Target, the molybdopterin synthase sulfur carrier subunit from bacteria: MAVTVYIPTPFRRATGNRDRVTVAADDVGSLLDTLEQSYATLRGLVRNEHGEVHHHVNIFVNSEGIDALQGLKTPLQDGDEVTIIPALAGGGP

Starting antibody Fv: VH: EVQLQQSGPELVQPGASVKISCKTSGYTFTLMRMHWVKQSHGKSLEWIGGINPATGRTSYKQSFKDKATLTVDKSSSTAYMELNSLTSEDSAVYYCATSFMDYWGQGTLVTVSA VL: DILLTQSPAILSVSPGERVSFSCRASQSSKNLFHWFQQRINGSPRLLIEYIIFPESGIPSRFSGSGSGTDFTLTINSVESEDIADYYCQQDKGNRFTFGSGTKLEIK

The site spans the target's strands around Y6, R20, F60, E81 and I85, the helical P10 and R12, and loops bearing N62, S63, D78 and L88. Antibody residues are prefixed H: (heavy) or L: (light) and numbered sequentially along each chain; target residues have no prefix. Every structure and binding effect here is computed, not measured. Each step modifies the baseline, the best design so far.

## Step 1

H:M32 rests against R20, H:R33 bonds to N62 and salt-bridges E81, and L:N94 bonds to S63. What follows from M to L at position H:32, R to N at H:33 and N to G at L:94?

Result: Predicted affinity falls sharply. H:L32 and L:G94 only graze the target, and H:N33 loses the N62 bond and salt bridge. Removing a positive charge beside E81 is plausibly costly.

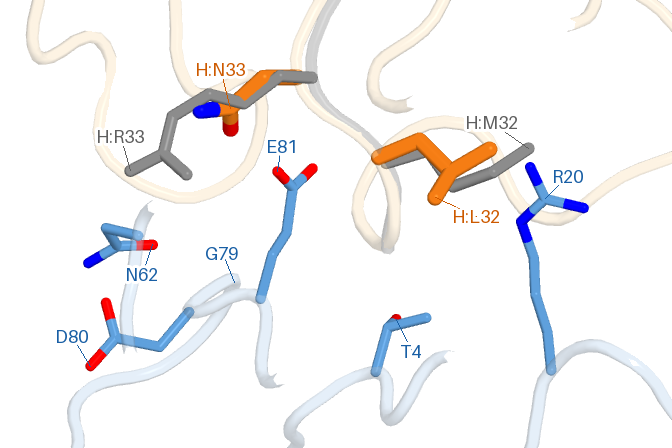
R to N at H:33 and M to L at H:32 near R20, N62 and E81, with old side chains gray, new ones orange and target residues blue. Here and below, any dashes link polar atoms that lie close in one sampled model; the text goes by what most predictions agree on, which may be fewer bonds.

## Step 2

H:F100 lies against Y6, R20 and E81, L:F53 covers P10 and P86, and L:P54 grazes T9. What about F to L at position H:100, F to V at L:53 and P to T at L:54?

Result: This is a poorer predicted binder. H:L100 loses E81, L:V53 leaves both prolines, and L:T54 makes no lasting contact. Smaller side chains probably cover less surface than the rings.

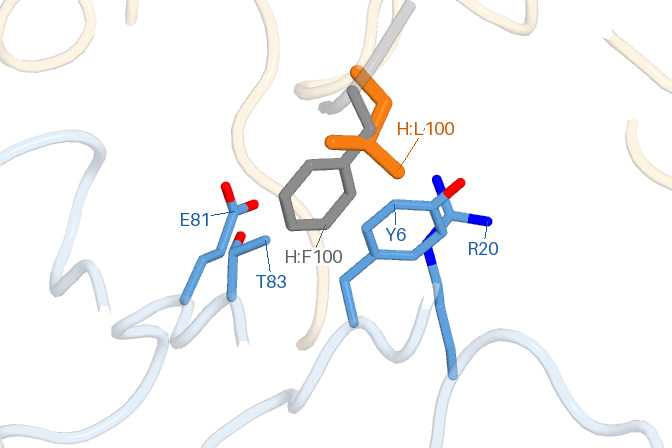
F to L at H:100, with Y6, R20 and E81.

## Step 3

L:F53 sits on the prolines, and L:G93 bonds backbone to backbone with S63. How do F to W at position L:53 and G to H at L:93 fare?

Result: The pair is predicted to be harmful. Tryptophan keeps both prolines, but histidine trades S63 for E64, and L:N31 loses its N58 bond. Histidine may disturb the neighboring loops.

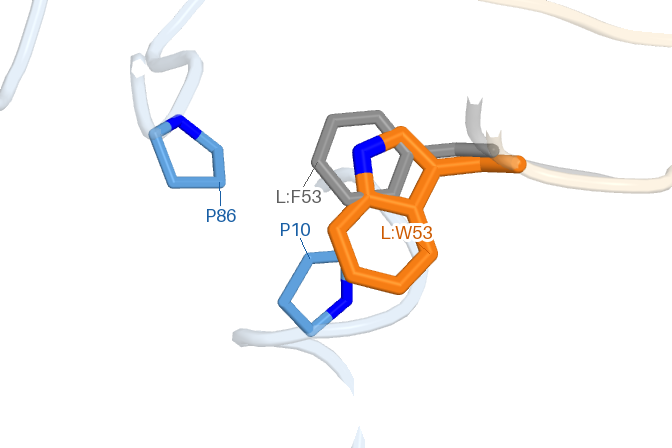
F to W at L:53, with P10 and P86.

## Step 4

H:L31 touches T22 and bonds to T4 through its backbone; H:A54 touches D78. What comes of L to H at position H:31 and A to L at H:54?

Result: Predicted affinity rises, and both substitutions enter the baseline. Existing contacts persist, histidine adds a hydrogen bond to T22, and H:Y103 gains one to D19. A polar ring may suit threonine's hydroxyl better than leucine does.

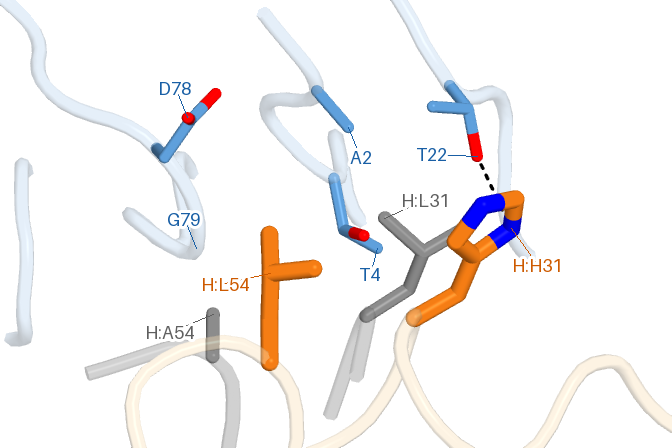
L to H at H:31 and A to L at H:54, with T4, T22 and D78.

## Step 5

L:N31 bonds to N58 and touches F60 and I85, L:I52 meets L88, and L:P54 grazes T9. What happens with N to Q at position L:31, I to A at L:52 and P to L at L:54?

Result: The set is predicted to be helpful and is carried forward. The longer glutamine keeps N58 and I85, leaves F60, and reaches L88 and the P86 backbone. Alanine still touches L88, and the L:L54 backbone bonds to T9. Either new bond could contribute.

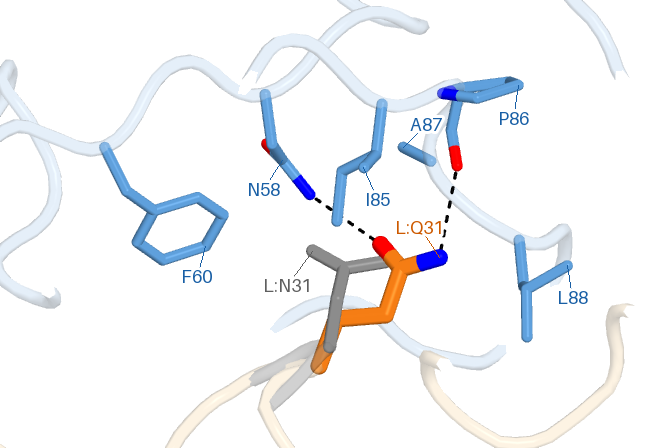
N to Q at L:31, with N58, I85, P86 and L88.

## Step 6

H:R57 skims Q77, L:L32 contacts F60 and S63, and L:Y50 spans Y6, P8, T83 and I85. What about R to K at position H:57, L to R at L:32 and Y to G at L:50?

Result: This is a far poorer predicted binder, with no reliably modelled arrangement. Contacts cannot be read, but deleting a ring and placing charge beside F60 could both undermine hydrophobic packing.

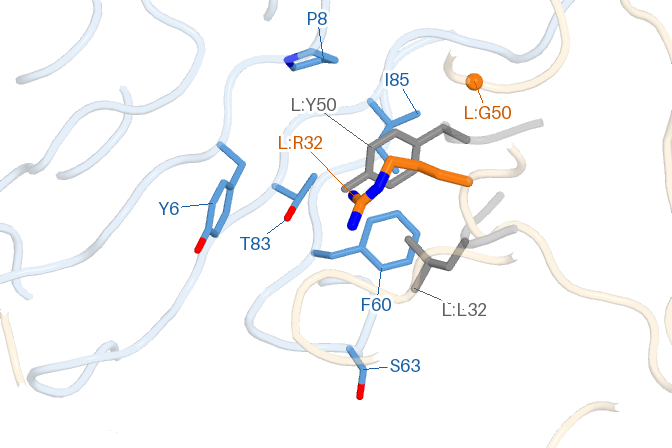
L to R at L:32 and Y to G at L:50, with Y6, F60 and I85.

## Step 7

H:R33 now engages N62, G79 and E81, while L:G93 bonds to S63. What do R to Y at position H:33 and G to Y at L:93 bring?

Result: Predicted affinity falls steeply. H:Y33 keeps E81 but loses N62 and G79; L:Y93 keeps the S63 bond and touches E64. Losing the charge, crowding the light-chain loop, or both may be responsible.

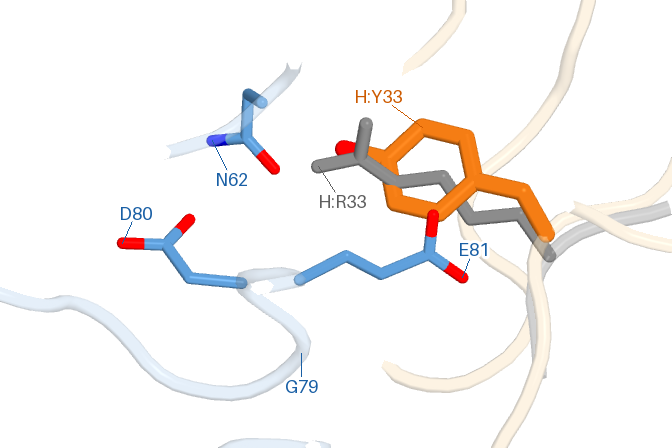
R to Y at H:33, with N62, G79 and E81.

## Step 8

L:A52 touches L88, L:G93 bonds to S63, and L:N94 meets N62 and S63. How do A to D at position L:52, G to H at L:93 and N to Y at L:94 fare?

Result: They are predicted to be very harmful. Tyrosine bonds to N62 and E81, but histidine again swaps S63 for E64, aspartate shifts to A89, and L:I51 loses L88. A charge probably suits that hydrophobic edge badly.

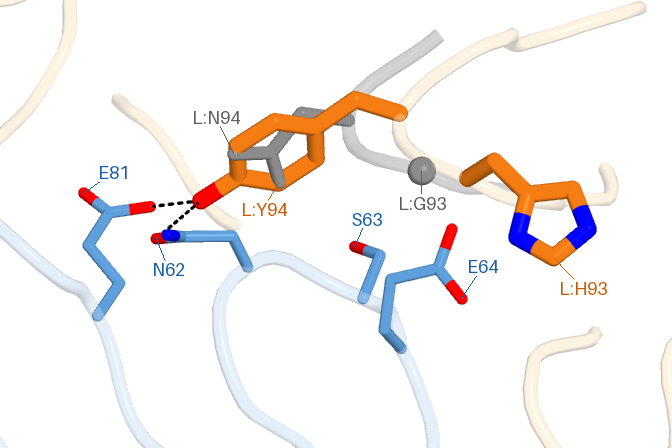
N to Y at L:94 and G to H at L:93, with N62, S63, E64 and E81.

## Step 9

H:Y103 brushes D19 and R20, framework residue L:E49 bonds to Y6 and salt-bridges R12, and L:Y50 covers the patch around I85. What follows from Y to W at position H:103, E to R at L:49 and Y to N at L:50?

Result: Predicted affinity falls. Tryptophan rests on R20, but L:R49 exchanges the salt bridge for a like charge near R20, and L:N50 retains only I85. Repulsion and lost packing are both plausible causes.

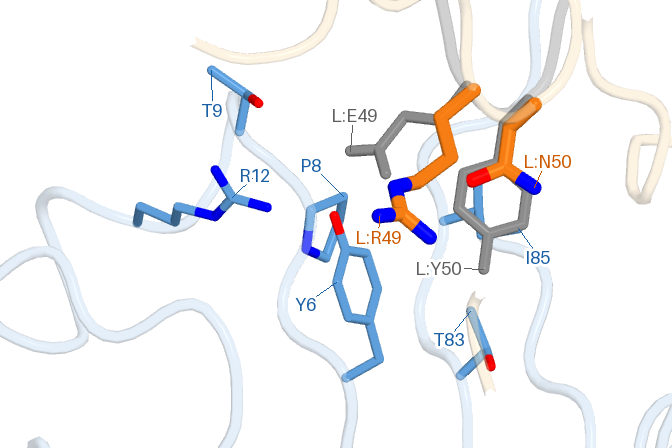
Y to N at L:50 and E to R at L:49, with Y6, R12 and I85.

## Step 10

H:R33 engages N62, G79 and E81, H:D102 salt-bridges R20 near acidic D19, and H:Y103 brushes D19 and R20. What about R to K at position H:33, D to E at H:102 and Y to R at H:103?

Result: The set is predicted to be harmless but no better, so the baseline stays. Lysine holds N62 and E81, glutamate holds R20, and H:R103 has no stable partner. Conserving the charges at H:33 and H:102 seems sufficient.

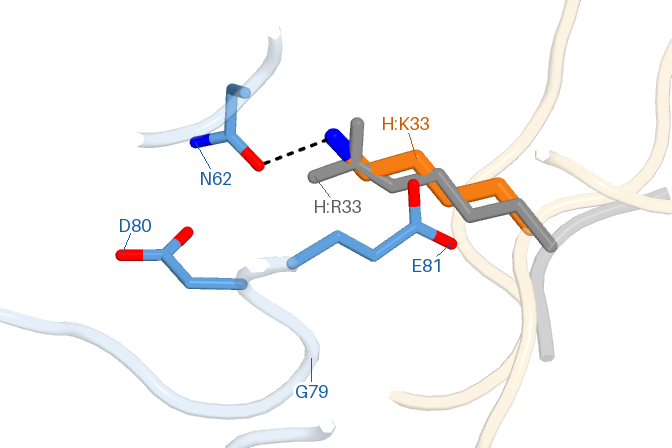
R to K at H:33, with N62, G79 and E81.

## Step 11

H:L54 touches D78, L:F53 covers P10, P86 and L88, and L:G93 bonds to S63. What comes of L to F at position H:54, F to E at L:53 and G to D at L:93?

Result: A much poorer predicted binder emerges. H:F54 keeps D78, but glutamate abandons the hydrophobic patch for a T9 bond, and aspartate sits near the like charge of E64. L:D91 also loses S63. Both new acids look mismatched.

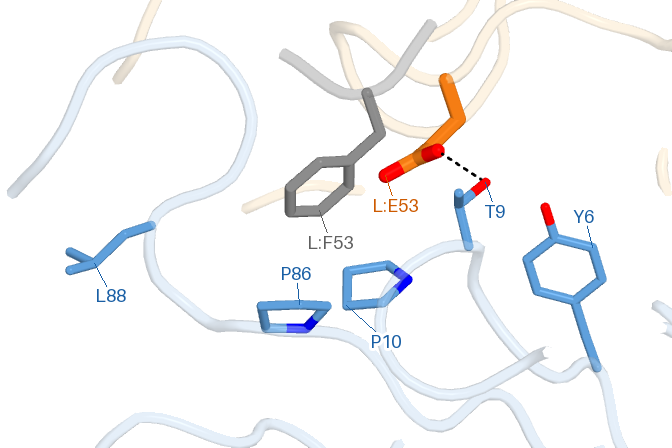
F to E at L:53, with T9, P10, P86 and L88.

## Step 12

H:M32 rests against R20, H:L54 touches D78, and the L:L54 backbone bonds to T9. What happens with M to Q at position H:32 and L to A at both H:54 and L:54?

Result: Predicted affinity is essentially unchanged, and nothing is kept. Glutamine adds an R20 bond and H:A54 still touches D78, while the T9 bond and the H:R33 bond to N62 disappear. Neither leucine appears essential, though gains may mask losses.

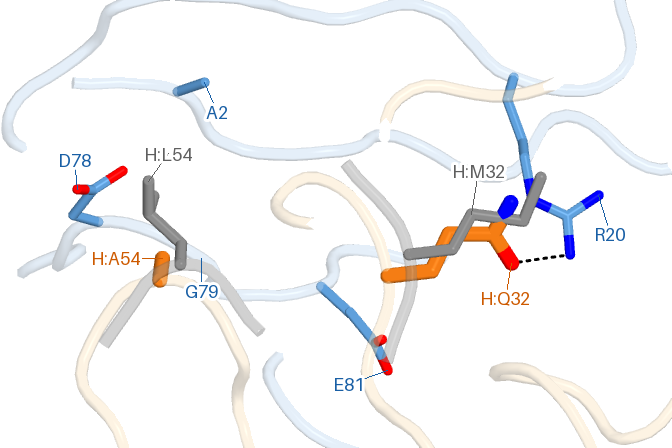
M to Q at H:32 and L to A at H:54, with R20 and D78.

## Step 13

L:Q31 reaches N58, I85, P86 and L88, L:L32 contacts F60 and S63, and L:I51 touches L88. How do Q to G at position L:31, L to Q at L:32 and I to L at L:51 fare?

Result: They are predicted to be harmful. L:Q32 keeps F60 and bonds to the S63 backbone, and L:L51 keeps L88. Glycine holds no lasting contact, making it the likeliest cause.

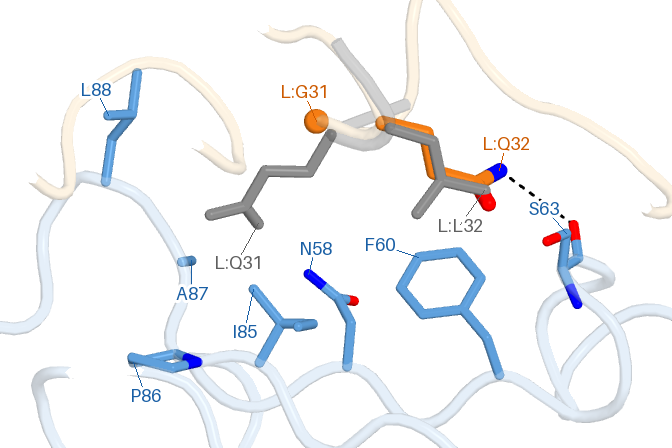
Q to G at L:31 and L to Q at L:32, with N58, F60, S63 and I85.

## Step 14

H:R33 engages N62, G79 and E81, L:L32 lies against F60 and S63, and L:D91 bonds to S63. What about R to A at position H:33, L to F at L:32 and D to S at L:91?

Result: Predicted affinity falls drastically, and the complex cannot be modelled confidently. No contacts explain this, though it fits the earlier losses whenever H:33 becomes uncharged.

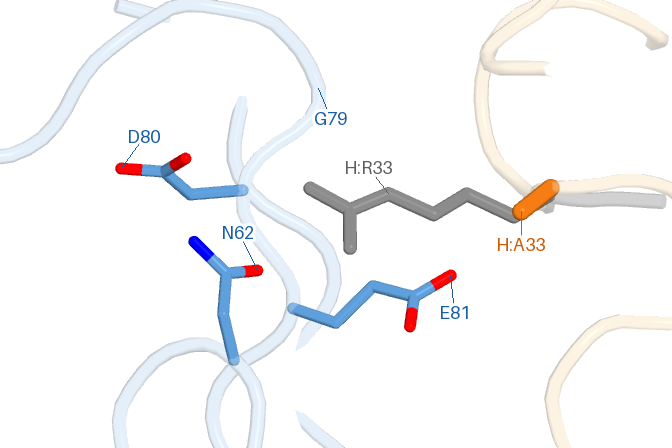
R to A at H:33, with N62, G79 and E81.

## Step 15

H:H31 bonds to T4 and T22, H:M32 rests against R20, and H:L54 touches D78. What follows from H to R at position H:31, M to Y at H:32 and L to Y at H:54?

Result: This is a poorer predicted binder. All these contacts survive, and H:Y54 adds a bond to D78, so the contacts leave the decline unexplained.

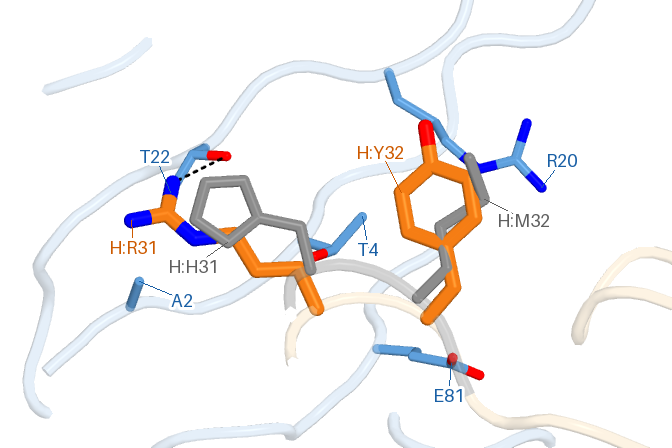
H to R at H:31 and M to Y at H:32, with T4, R20 and T22.

## Step 16

L:S29 has no stable partner, L:Y50 spans Y6, P8, T83 and I85, and L:N94 meets N62 and S63. What do S to A at position L:29, Y to F at L:50 and N to G at L:94 bring?

Result: A better predicted binder becomes the baseline. Phenylalanine keeps the whole patch, alanine remains uninvolved, and L:93 and L:94 lose their S63 bonds. H:T55 gains D78, and H:S99 adds an R20 bond. The largely nonpolar patch may prefer a ring without a hydroxyl, though no substitution is isolated. L:G94 now seems an unlikely sole cause of step 1's decline.

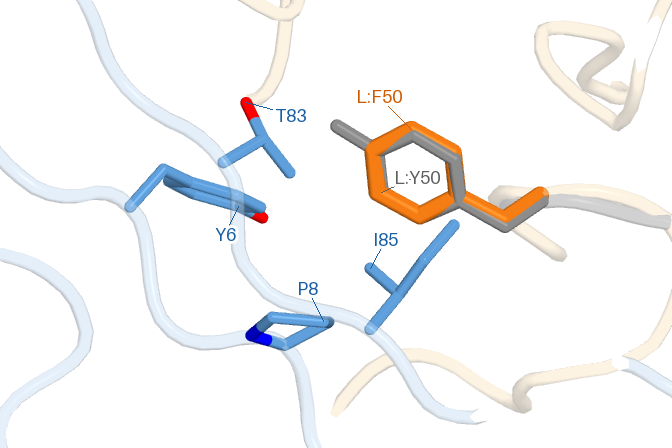
Y to F at L:50, with Y6, P8, T83 and I85.

## Step 17

H:S99 bonds to R20 and E81, L:F50 covers the patch around I85, and L:D91 bonds to S63. What about S to T at position H:99, F to Y at L:50 and D to W at L:91?

Result: Predicted affinity falls. Tyrosine keeps the same partners, threonine loses R20, and tryptophan lies against N62 and S63 without the bond. Lost hydrogen bonds or the restored hydroxyl may outweigh gains elsewhere, including an H:R33 salt bridge to D80.

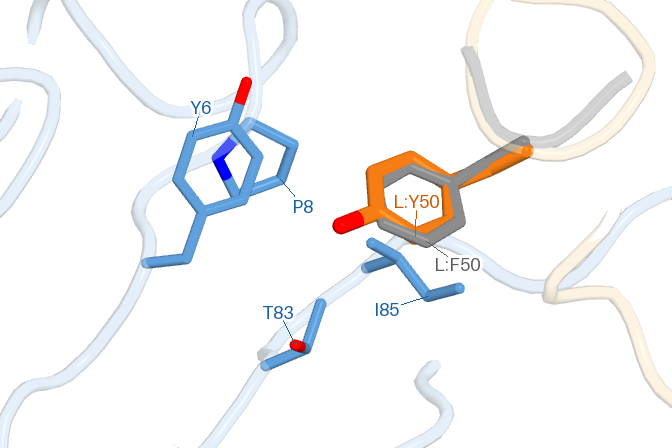
F to Y at L:50, with Y6, P8, T83 and I85.

## What the target wants

The best design combines steps 4, 5 and 16 and is a far better predicted binder than the start, with a confidently modelled interface: VH: EVQLQQSGPELVQPGASVKISCKTSGYTFTHMRMHWVKQSHGKSLEWIGGINPLTGRTSYKQSFKDKATLTVDKSSSTAYMELNSLTSEDSAVYYCATSFMDYWGQGTLVTVSA VL: DILLTQSPAILSVSPGERVSFSCRASQSAKQLFHWFQQRINGSPRLLIEFIAFLESGIPSRFSGSGSGTDFTLTINSVESEDIADYYCQQDKGGRFTFGSGTKLEIK

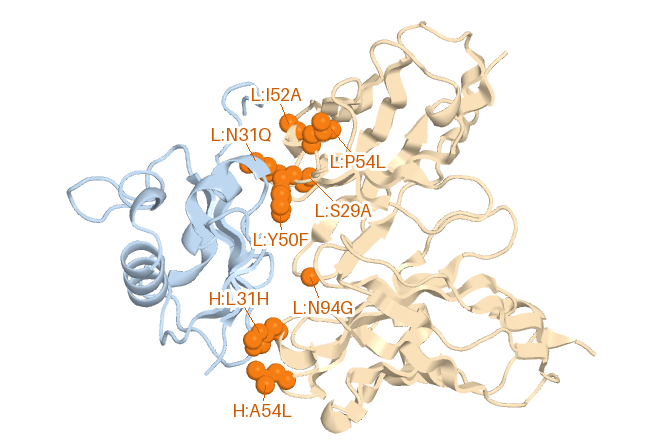
The final complex, with the target pale blue, the binder pale orange and side chains that differ from the start as orange spheres.

Because substitutions came in groups, individual preferences remain inferences. The predictions favor aromatic rings at L:50 on Y6, P8, T83 and I85, at L:53 on P10 and P86, and at H:100 on Y6 and E81. They favor a long positive side chain at H:33 beside E81, with acids at L:49 and H:102 facing R12 and R20. Favored hydrogen-bonding residues are histidine at H:31 for T22, glutamine at L:31 for N58 and P86, serine at H:99 for R20 and E81, and aspartate at L:91 for S63.

The predictions favor keeping leucine at L:32 against F60 and glycine at L:93, and avoiding acids near L88 or E64, a positive charge at L:49, and small replacements for the rings. Extra hydrogen bonds alone do not guarantee higher predicted affinity.